# Mutating a helical minibinder against the regulatory protein AsnC

The starting design is a 91-residue minibinder of three helices, and it has no well-defined place on its target, the regulatory protein AsnC from Pseudomonadota. All structures and effects described here come from computational prediction and may not reflect real binding.

Target sequence: MKRLDLLDETDRQLISLLQVNARESIAELARKLGVARTTIIARIERLEKNETITGYTVKLGQNVLSSELNAYVGITVQPKSNQAVVVELERIPEIQLLCAVSGEFDYVAWVKAINPEQLDHLLNQIGNIDGVMKTTTSIVLARKIDRSAT

Starting binder: DRERREELVRILEVIWRRVRRMYRELRRRGRASRRMRREYRRLRRLFREFRRRLRGGRLTDAEFFAEIKRLIRRAFRLYAEFQRELRRRRQ

Here is the predicted structure of the unmutated complex.
Amino acid sequence: MKRLDLLDETDRQLISLLQVNARESIAELARKLGVARTTIIARIERLEKNETITGYTVKLGQNVLSSELNAYVGITVQPKSNQAVVVELERIPEIQLLCAVSGEFDYVAWVKAINPEQLDHLLNQIGNIDGVMKTTTSIVLARKIDRSAT
Amino acid sequence: DRERREELVRILEVIWRRVRRMYRELRRRGRASRRMRREYRRLRRLFREFRRRLRGGRLTDAEFFAEIKRLIRRAFRLYAEFQRELRRRRQ
């Protein structure tokens, strides 16, 4: 595992540019970073060979993605029920990400549902887990910036 | 974008039906507080007004998203509150 803070500044900037647009030309990368094209080529090859860059992917438009619905669910849990609740949440495959967080909630879950009826069932299921005190659901209305996997 | 707006309306309608069902159950058990009844009736009025405007008027995308966001937030707040109240007798 490589830490980004162990890369030089040019490598970090190059990675950032590629994360925004992996198809940006070598010429544009060189111009934006103020280095020679051969330097960009060599740096990319090294980052790939040493597995700092392990691959590239595509981001799909909302009109191409399935009709899946995305929601973020804040979960507040009774004291001493945290582990039991996490075990139950792990059994729900529609939860794509579960984070323990500081602040108002104990956890935030990213949930994907294929339709509104499944979303309703998932929210009901989560809210009925023993030890769950409160849930707060936010439906994703639009993705304003998306630099991660969907 | 008409398809996206229609999908959000479907989400609101599904959640609203659940809220209504839970409210009726709370009323049947005598567990719907004065505050819960007031909040439910307010949401019901707002939802009917929204549907009327949607059917009869021209809502810009900005107006639509502002109103649907407001309604969805209120609906989920009641959803969670009513669900928690119904659970108290089953623990």
């Amino acid at each position: 595992m490589k830490r980004l803070d162990l890369l030089d500044e040019t490598d970090r900037q190059l990675i950032s540019l590629l994360q925004v647009n992996a198809r940006e030309s070598i010429a544009e990368l060189a111009r934006k970073l103020g280095v020679a094209r051969t330097t960009i080529i060599a740096r990319i090859e090294r980052l790939e060979k040493n597995e700092t860059i392990t691959g590239y992917t595509v981001k799909l438009g909302q009109n191409v993605l399935s009709s899946e619905l995305n929601a973020y669910v804040g979960i507040t849990v009774q004291p001493k029920s945290n582990q039991a609740v996490v075990v139950e949440l792990e059994r729900i495959p529609e939860i794509q990400l579960l984070c323990a967080v500081s602040g108002e909630f104990d956890y935030v879950a990213w949930v994907k549902a294929i339709n509104p009826e499944q979303l309703d069932h998932l929210l009901n299921q989560i809210g009925n887990i023993d030890g769950v005190m409160k849930t707060t659901t936010s439906i994703v209305l639009a993705r304003k910036i998306d630099r991660s996997a969907t | 974008d008409r398809e996206r707006r229609e999908e959000l309306v479907r989400i609101l309608e599904v959640i609203w039906r659940r809220v209504r069902r839970m409210y009726r159950e709370l009323r049947r058990r005598g567990r719907a507080s004065r505050r819960m009844r007031r909040e439910y009736r307010r949401l019901r009025r707002l939802f009917r007004e929204f549907r009327r405007r949607l059917r009869g008027g021209r809502l810009t995308d900005a107006e639509f998203f502002a109103e649907i966001k407001r309604l969805i937030r209120r609906a989920f707040r009641l959803y969670a509150e009513f669900q928690r109240e119904l659970r108290r007798r089953r623990q």

Each mutant is built from, and compared with, the baseline, meaning the best design so far. Mutations are always in the binder.

## E7Q

The first mutant replaces E7 in helix 1, which has no assignable contacts while the binder's position is uncertain. When E7Q is introduced, predicted binding improves, and the mutation is carried forward.

The binder now settles on the target, with Q7 hydrogen bonding to the backbone of target S67 and resting against target L69. A neutral amide can donate hydrogen bonds and is easier to bury than a carboxylate, which may suit this spot.

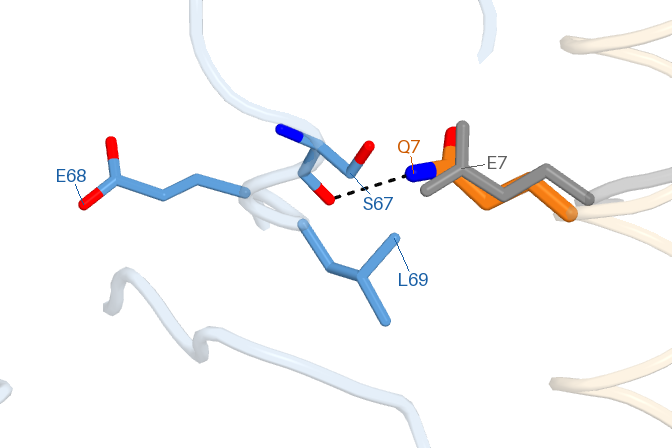
E7Q beside target S67, E68 and L69, with the old side chain in gray, the new one in orange and target residues in blue. In every panel, a dashed line is a polar contact in that particular model; the text counts only contacts that most of the models share.

## I11V

Binder I11, one turn along helix 1, lies against target L69, P116 and I139. The I11V variant is predicted to bind better and becomes the baseline.

Valine keeps all three partners, and binder Q7 gains a packing contact with target S67. Removing one carbon may let the helix sit more comfortably on this hydrophobic patch.

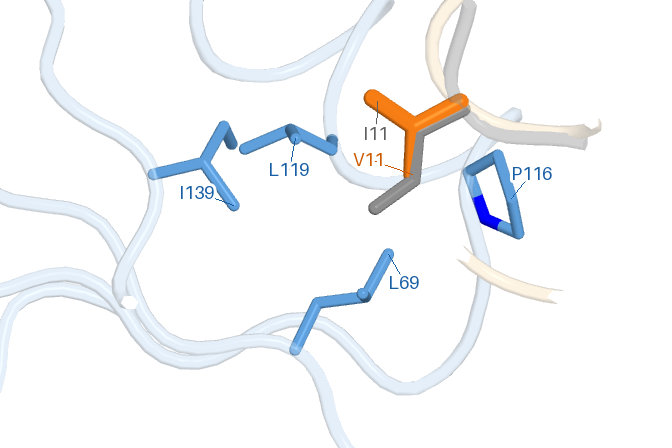
I11V among target L69, P116, L119 and I139.

## R4V/I15D

In helix 1, R4 hydrogen bonds to the backbone of target V140 and L141, while I15 leans on target D120. Predicted affinity following R4V/I15D turns out far lower, and the pair is discarded.

The binder can no longer be placed reliably. Valine has no side-chain donor for those hydrogen bonds, and aspartate brings a negative charge toward target D120; either change could be responsible.

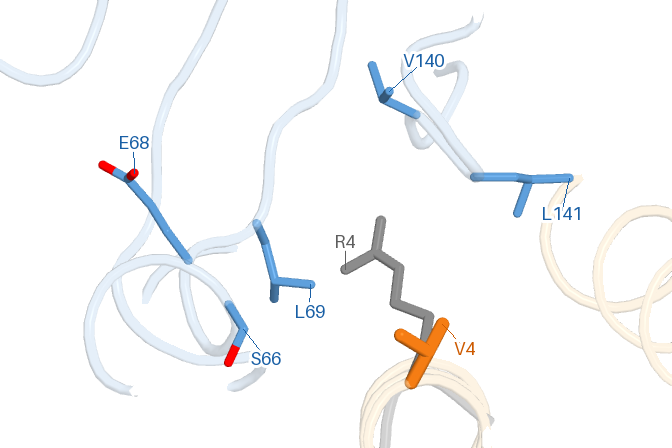
R4V, laid onto the baseline's pose, near target E68, L69, V140 and L141.

## A80G

Binder A80, in helix 3, only grazes target T135. When A80G is introduced, predicted binding holds about steady, so the baseline stays.

Glycine remains just as marginal a neighbour of target T135, suggesting that the methyl group contributes little in this background.

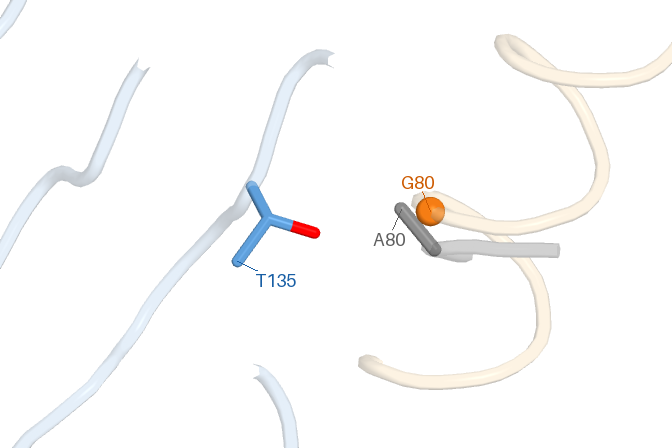
A80G next to target T135.

## V14L

Binder V14, in helix 1, contacts target P116, E117 and D120. The V14L variant is predicted to bind far worse and is dropped.

Leucine meets the same three residues, but its surroundings shift. Binder V11 trades target L69 for L119, binder R4 trades its backbone hydrogen bond to target L141 for one to E68, and binder I15 leaves target D120. The longer side chain may displace helix 1, though these changes do not clearly explain so large a loss.

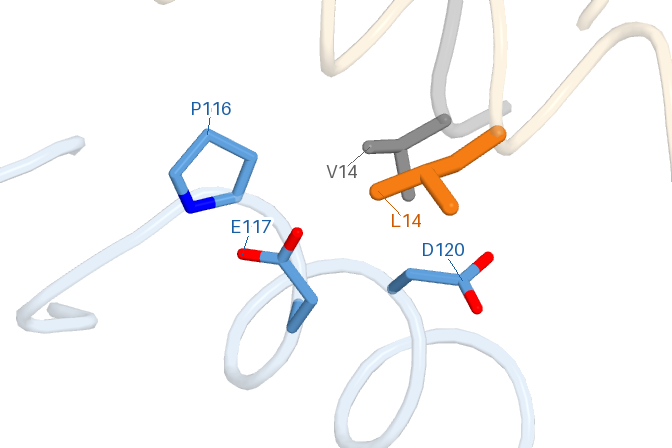
V14L facing target P116, E117 and D120.

## R4Y/R10Y

Two helix 1 arginines become tyrosines: R4, which bonds to the backbone of target V140 and L141, and R10, which rests on target P116. Computed affinity following R4Y/R10Y turns out lower, and neither is kept.

Binder Y4 preserves both hydrogen bonds and adds packing against target L141. Binder Y10 contacts target P116 and E117, hydrogen bonding to the latter. These contacts do not explain the decline, although losing positive charge near acidic target residues might.

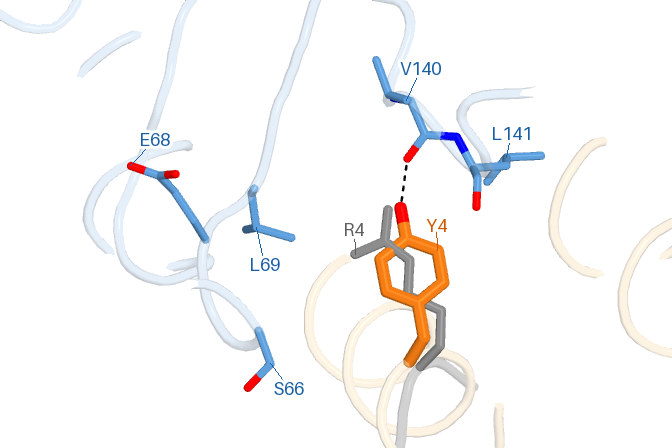
R4Y near target E68, L69, V140 and L141.

## R10A/K69W

This mutant changes R10, which lies on target P116, and K69 in helix 3, which lies against target L141. When R10A/K69W is introduced, predicted binding declines steeply, and the baseline is unchanged.

The binder loses its defined position. Alanine removes most of a contacting side chain, while tryptophan may be too bulky beside target L141. The two effects cannot be separated.

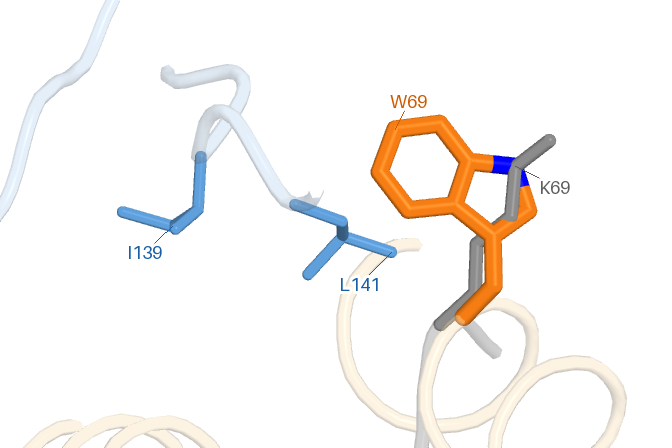
K69W beside target I139 and L141.

## V14L/A80G

Two earlier mutations are now combined, at V14, which touches target P116, E117 and D120, and at A80, on the fringe of target T135. The V14L/A80G variant is predicted to bind better, and both mutations enter the baseline.

Binder L14 retains the same partners, and G80 lightly brushes target K134 and T135. Elsewhere, binder Q7 reaches target P116, R18 hydrogen bonds to target N124, and Q83 meets target K134, while binder I15 and Y79 lose their contacts with target D120.

On the same background, V14L alone is strongly unfavorable and A80G alone is neutral, so the gain belongs to the combination. Perhaps glycine gives helix 3 room to adjust to the larger residue on helix 1.

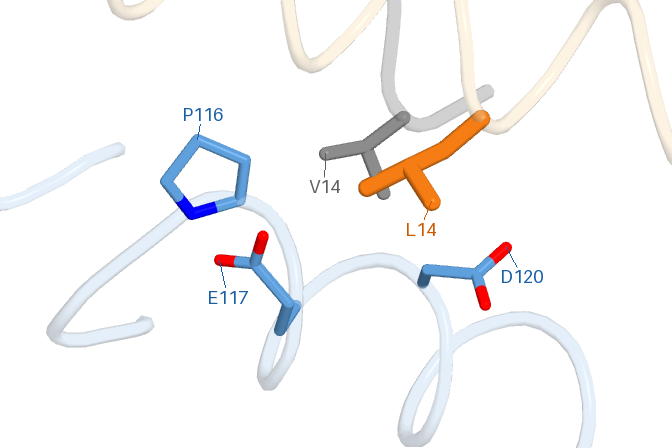
V14L with target P116, E117 and D120.

## E81D/R87D

In helix 3, E81 makes only glancing contact with target K134. Binder R87 hydrogen bonds to the backbone of target G127, I129 and V132, and lies along N128, V132 and M133. Predicted affinity following E81D/R87D turns out far lower, and the mutant is set aside.

Binder D81 forms a salt bridge with target K134, but D87 merely skims target V132 and M133. The likelier culprit is R87D, since a short acidic side chain cannot donate hydrogen bonds to backbone carbonyls, but it is not tested alone.

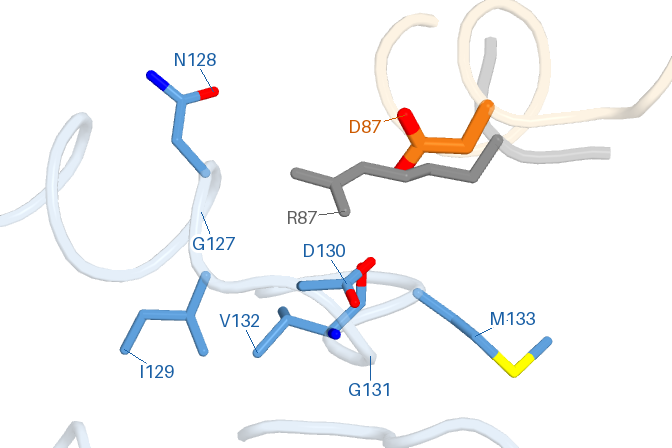
R87D beside the target segment from G127 to M133.

## F76Y

Binder F76, in helix 3, sits on target L123, T137 and I139. When F76Y is introduced, predicted binding declines, so phenylalanine stays.

Tyrosine touches the same residues, and no hydrogen bond appears for its hydroxyl. Placing an unpaired polar group on this largely hydrophobic surface probably accounts for the cost.

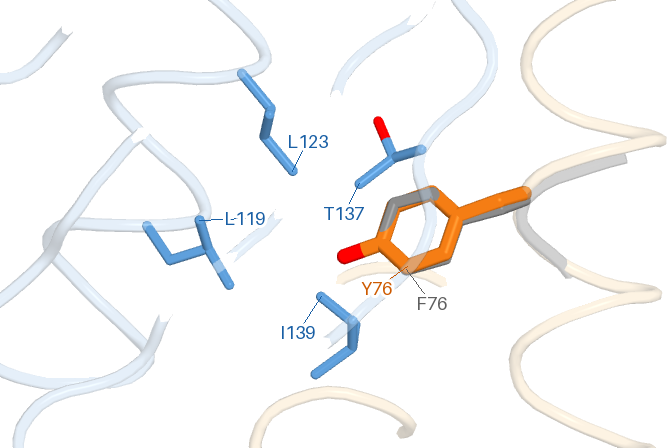
F76Y among target L119, L123, T137 and I139.

## R4K/R18H

Binder R4 bonds to the backbone of target V140 and L141. Binder R18, further along helix 1, lies against target D120 and N124, forming a salt bridge with the first and a hydrogen bond with the second. The R4K/R18H variant is expected to bind worse and is dropped.

Binder K4 only grazes target E68, L69 and L141. Binder H18 hydrogen bonds to target D120 and N124 but lacks the salt bridge. Binder Y79 gains a hydrogen bond to target N124, and R87 loses its bond to target I129. Looser contact at position 4 and lost charge pairing at position 18 are both plausible causes.

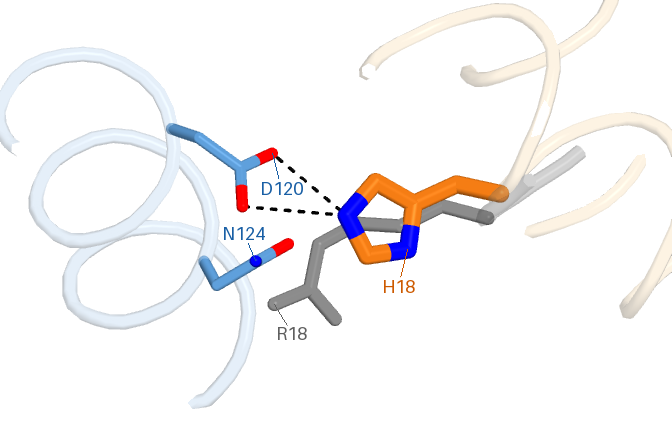
R18H opposite target D120 and N124.

## R4F/R84E

This mutant alters R4, with its backbone bonds to target V140 and L141, and R84 in helix 3, whose positive charge lies against that of target K134. Predicted affinity following R4F/R84E turns out higher, and both mutations are carried forward.

Binder F4 gives up the hydrogen bonds and nestles against target L69 and L141. Binder E84 still contacts target K134, without the like-charge clash but with no salt bridge evident. Binder R87 loses its bond to target I129. Hydrophobic packing and relief of repulsion could each contribute; the backbone bonds at position 4 appear dispensable here.

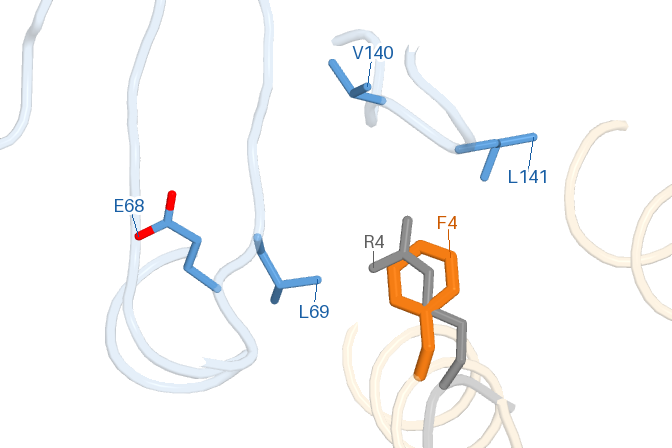
R4F near target E68, L69, V140 and L141.

## D1S/R42E

Neither D1, at the binder's amino terminus, nor R42, in helix 2, has a lasting contact with the target. When D1S/R42E is introduced, predicted binding is essentially unchanged, and the baseline stands.

The new residues also stay clear of the target, which probably explains why even a charge reversal is tolerated.

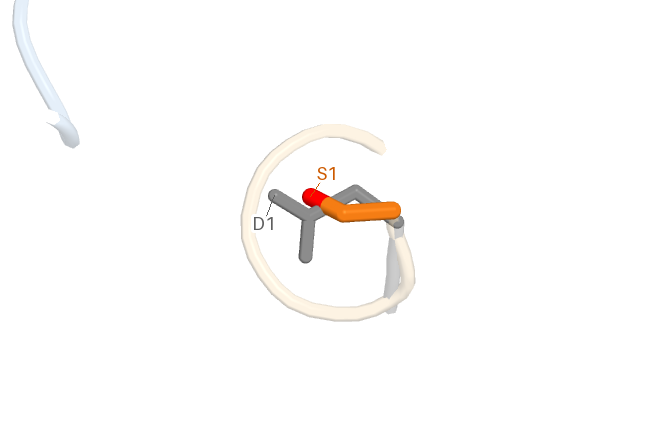
D1S, with no target residue close enough to be drawn.

## F76Y/Y79Q

In helix 3, F76 covers target L123, T137 and I139, while Y79 lightly touches target L123, N124 and T135. The F76Y/Y79Q variant is predicted to bind worse and is not kept.

Binder Y76 retains its partners, whereas Q79 brushes only target T135. Binder Q83 gains a hydrogen bond to the backbone of target G127, and R18 loses its packing against target D120. F76Y is already unfavorable alone in the previous baseline, so Y79Q cannot be blamed on this evidence.

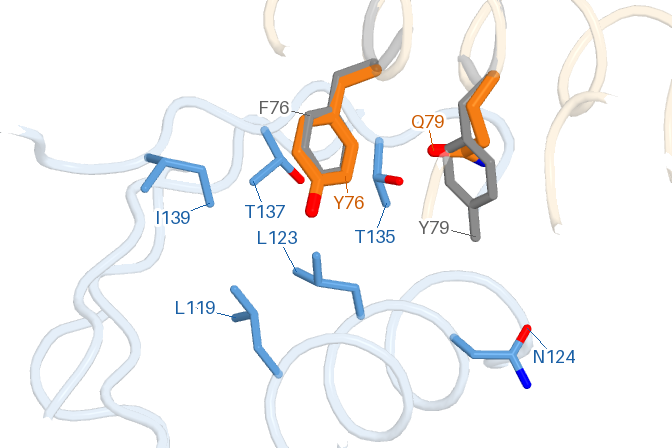
F76Y/Y79Q near target L123, N124, T135, T137 and I139.

## R87K

Binder R87 now hydrogen bonds to the backbone of target G127 and V132 and rests on M133. Modelled affinity following R87K turns out about the same, and arginine is retained.

Lysine reproduces these contacts and also lies against target V132. Together with the aspartate mutant, this suggests that the site suits a long, positively charged hydrogen-bond donor.

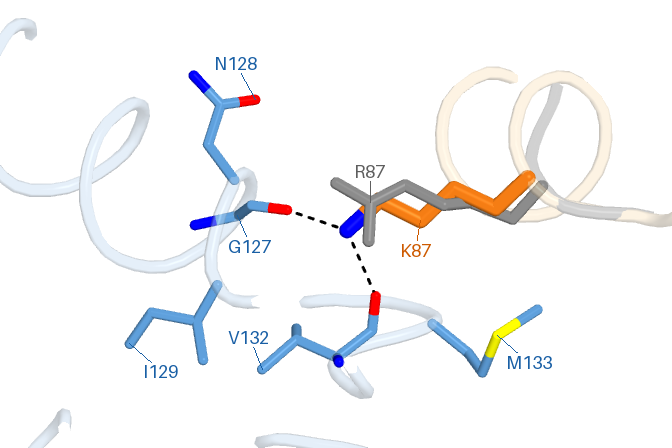
R87K beside target G127, N128, I129, V132 and M133.

## Q83R

Binder Q83, in helix 3, lies against target K134 and hydrogen bonds to both the backbone and side chain of T135. When Q83R is introduced, predicted binding declines, and the mutation is discarded.

Arginine reaches elsewhere, bonding to target N124, N128 and the backbone of G127. Binder R87 regains its bond to target I129 but leaves M133, and binder V11 loses target I139. The new hydrogen bonds apparently do not make up for the lost hold on the target's strand and the lost packing.

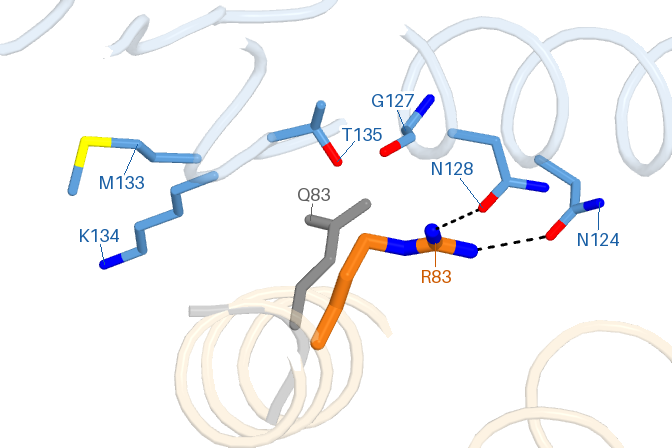
Q83R among target N124, G127, N128, K134 and T135.

## F65A

Binder F65, in helix 3, makes no persistent contact with the target. The F65A variant brings no real gain or loss in predicted binding, so the baseline remains.

Alanine is likewise out of contact, consistent with a position outside the interface.

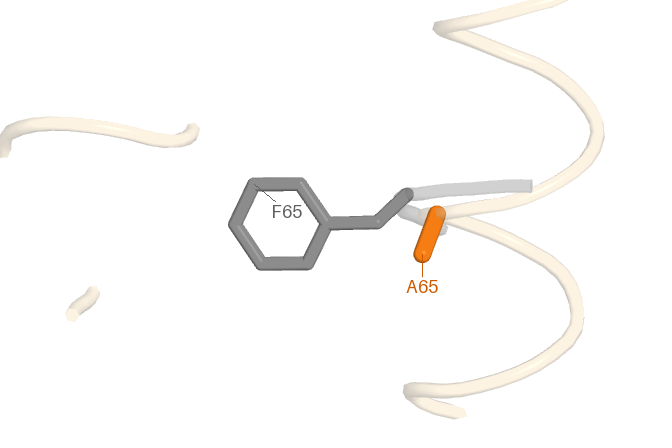
F65A, with no target residue near enough to be shown.

## The final design

The best design overall carries R4F/E7Q/I11V/V14L/A80G/R84E. It is predicted to bind far better than the start, with a confidently modelled interface formed by helices 1 and 3.

Final binder: DREFREQLVRVLELIWRRVRRMYRELRRRGRASRRMRREYRRLRRLFREFRRRLRGGRLTDAEFFAEIKRLIRRAFRLYGEFQEELRRRRQ

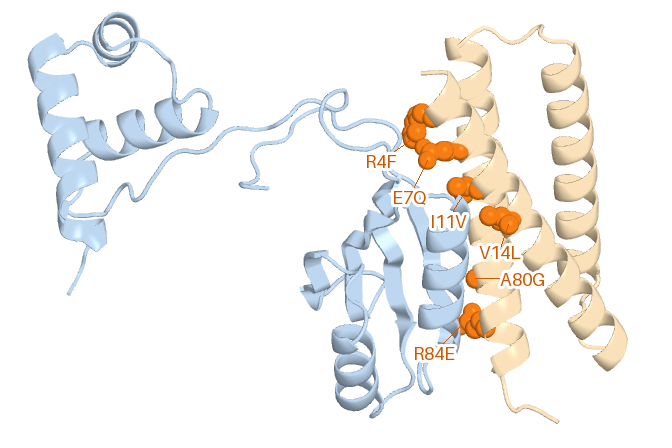
The final complex, with the target in pale blue, the binder in pale orange and side chains that differ from the start as orange spheres.

## What the target wants from a binder

The predictions favor nonpolar contact across target L69, P116, L119, L123, I139 and L141. The binder supplies this through F4, L8, V11, L14 and F76, with K69 also lying against target L141. Fit matters: valine is preferred to isoleucine at position 11, phenylalanine to tyrosine at 76, and leucine at 14 helps only in company with glycine at 80.

Around this patch, the predictions favor matched polar groups. Neutral glutamine suits binder position 7, while R10 and R18 form salt bridges with target E117 and D120. Glutamine at binder position 83 engages target T135, and either arginine or lysine at 87 reaches the backbone of target G127 and V132. Glutamate at binder position 84, adopted together with F4, avoids a like charge beside target K134.

The clearest things to avoid in the binder are a hydroxyl on the ring at 76, arginine at 83, and leucine at 14 with alanine at 80. Paired mutations also caution against acids at 15 or 87, tryptophan at 69, and replacing the arginines at 10 or 18. Changes at binder positions 1, 42 and 65 make little predicted difference.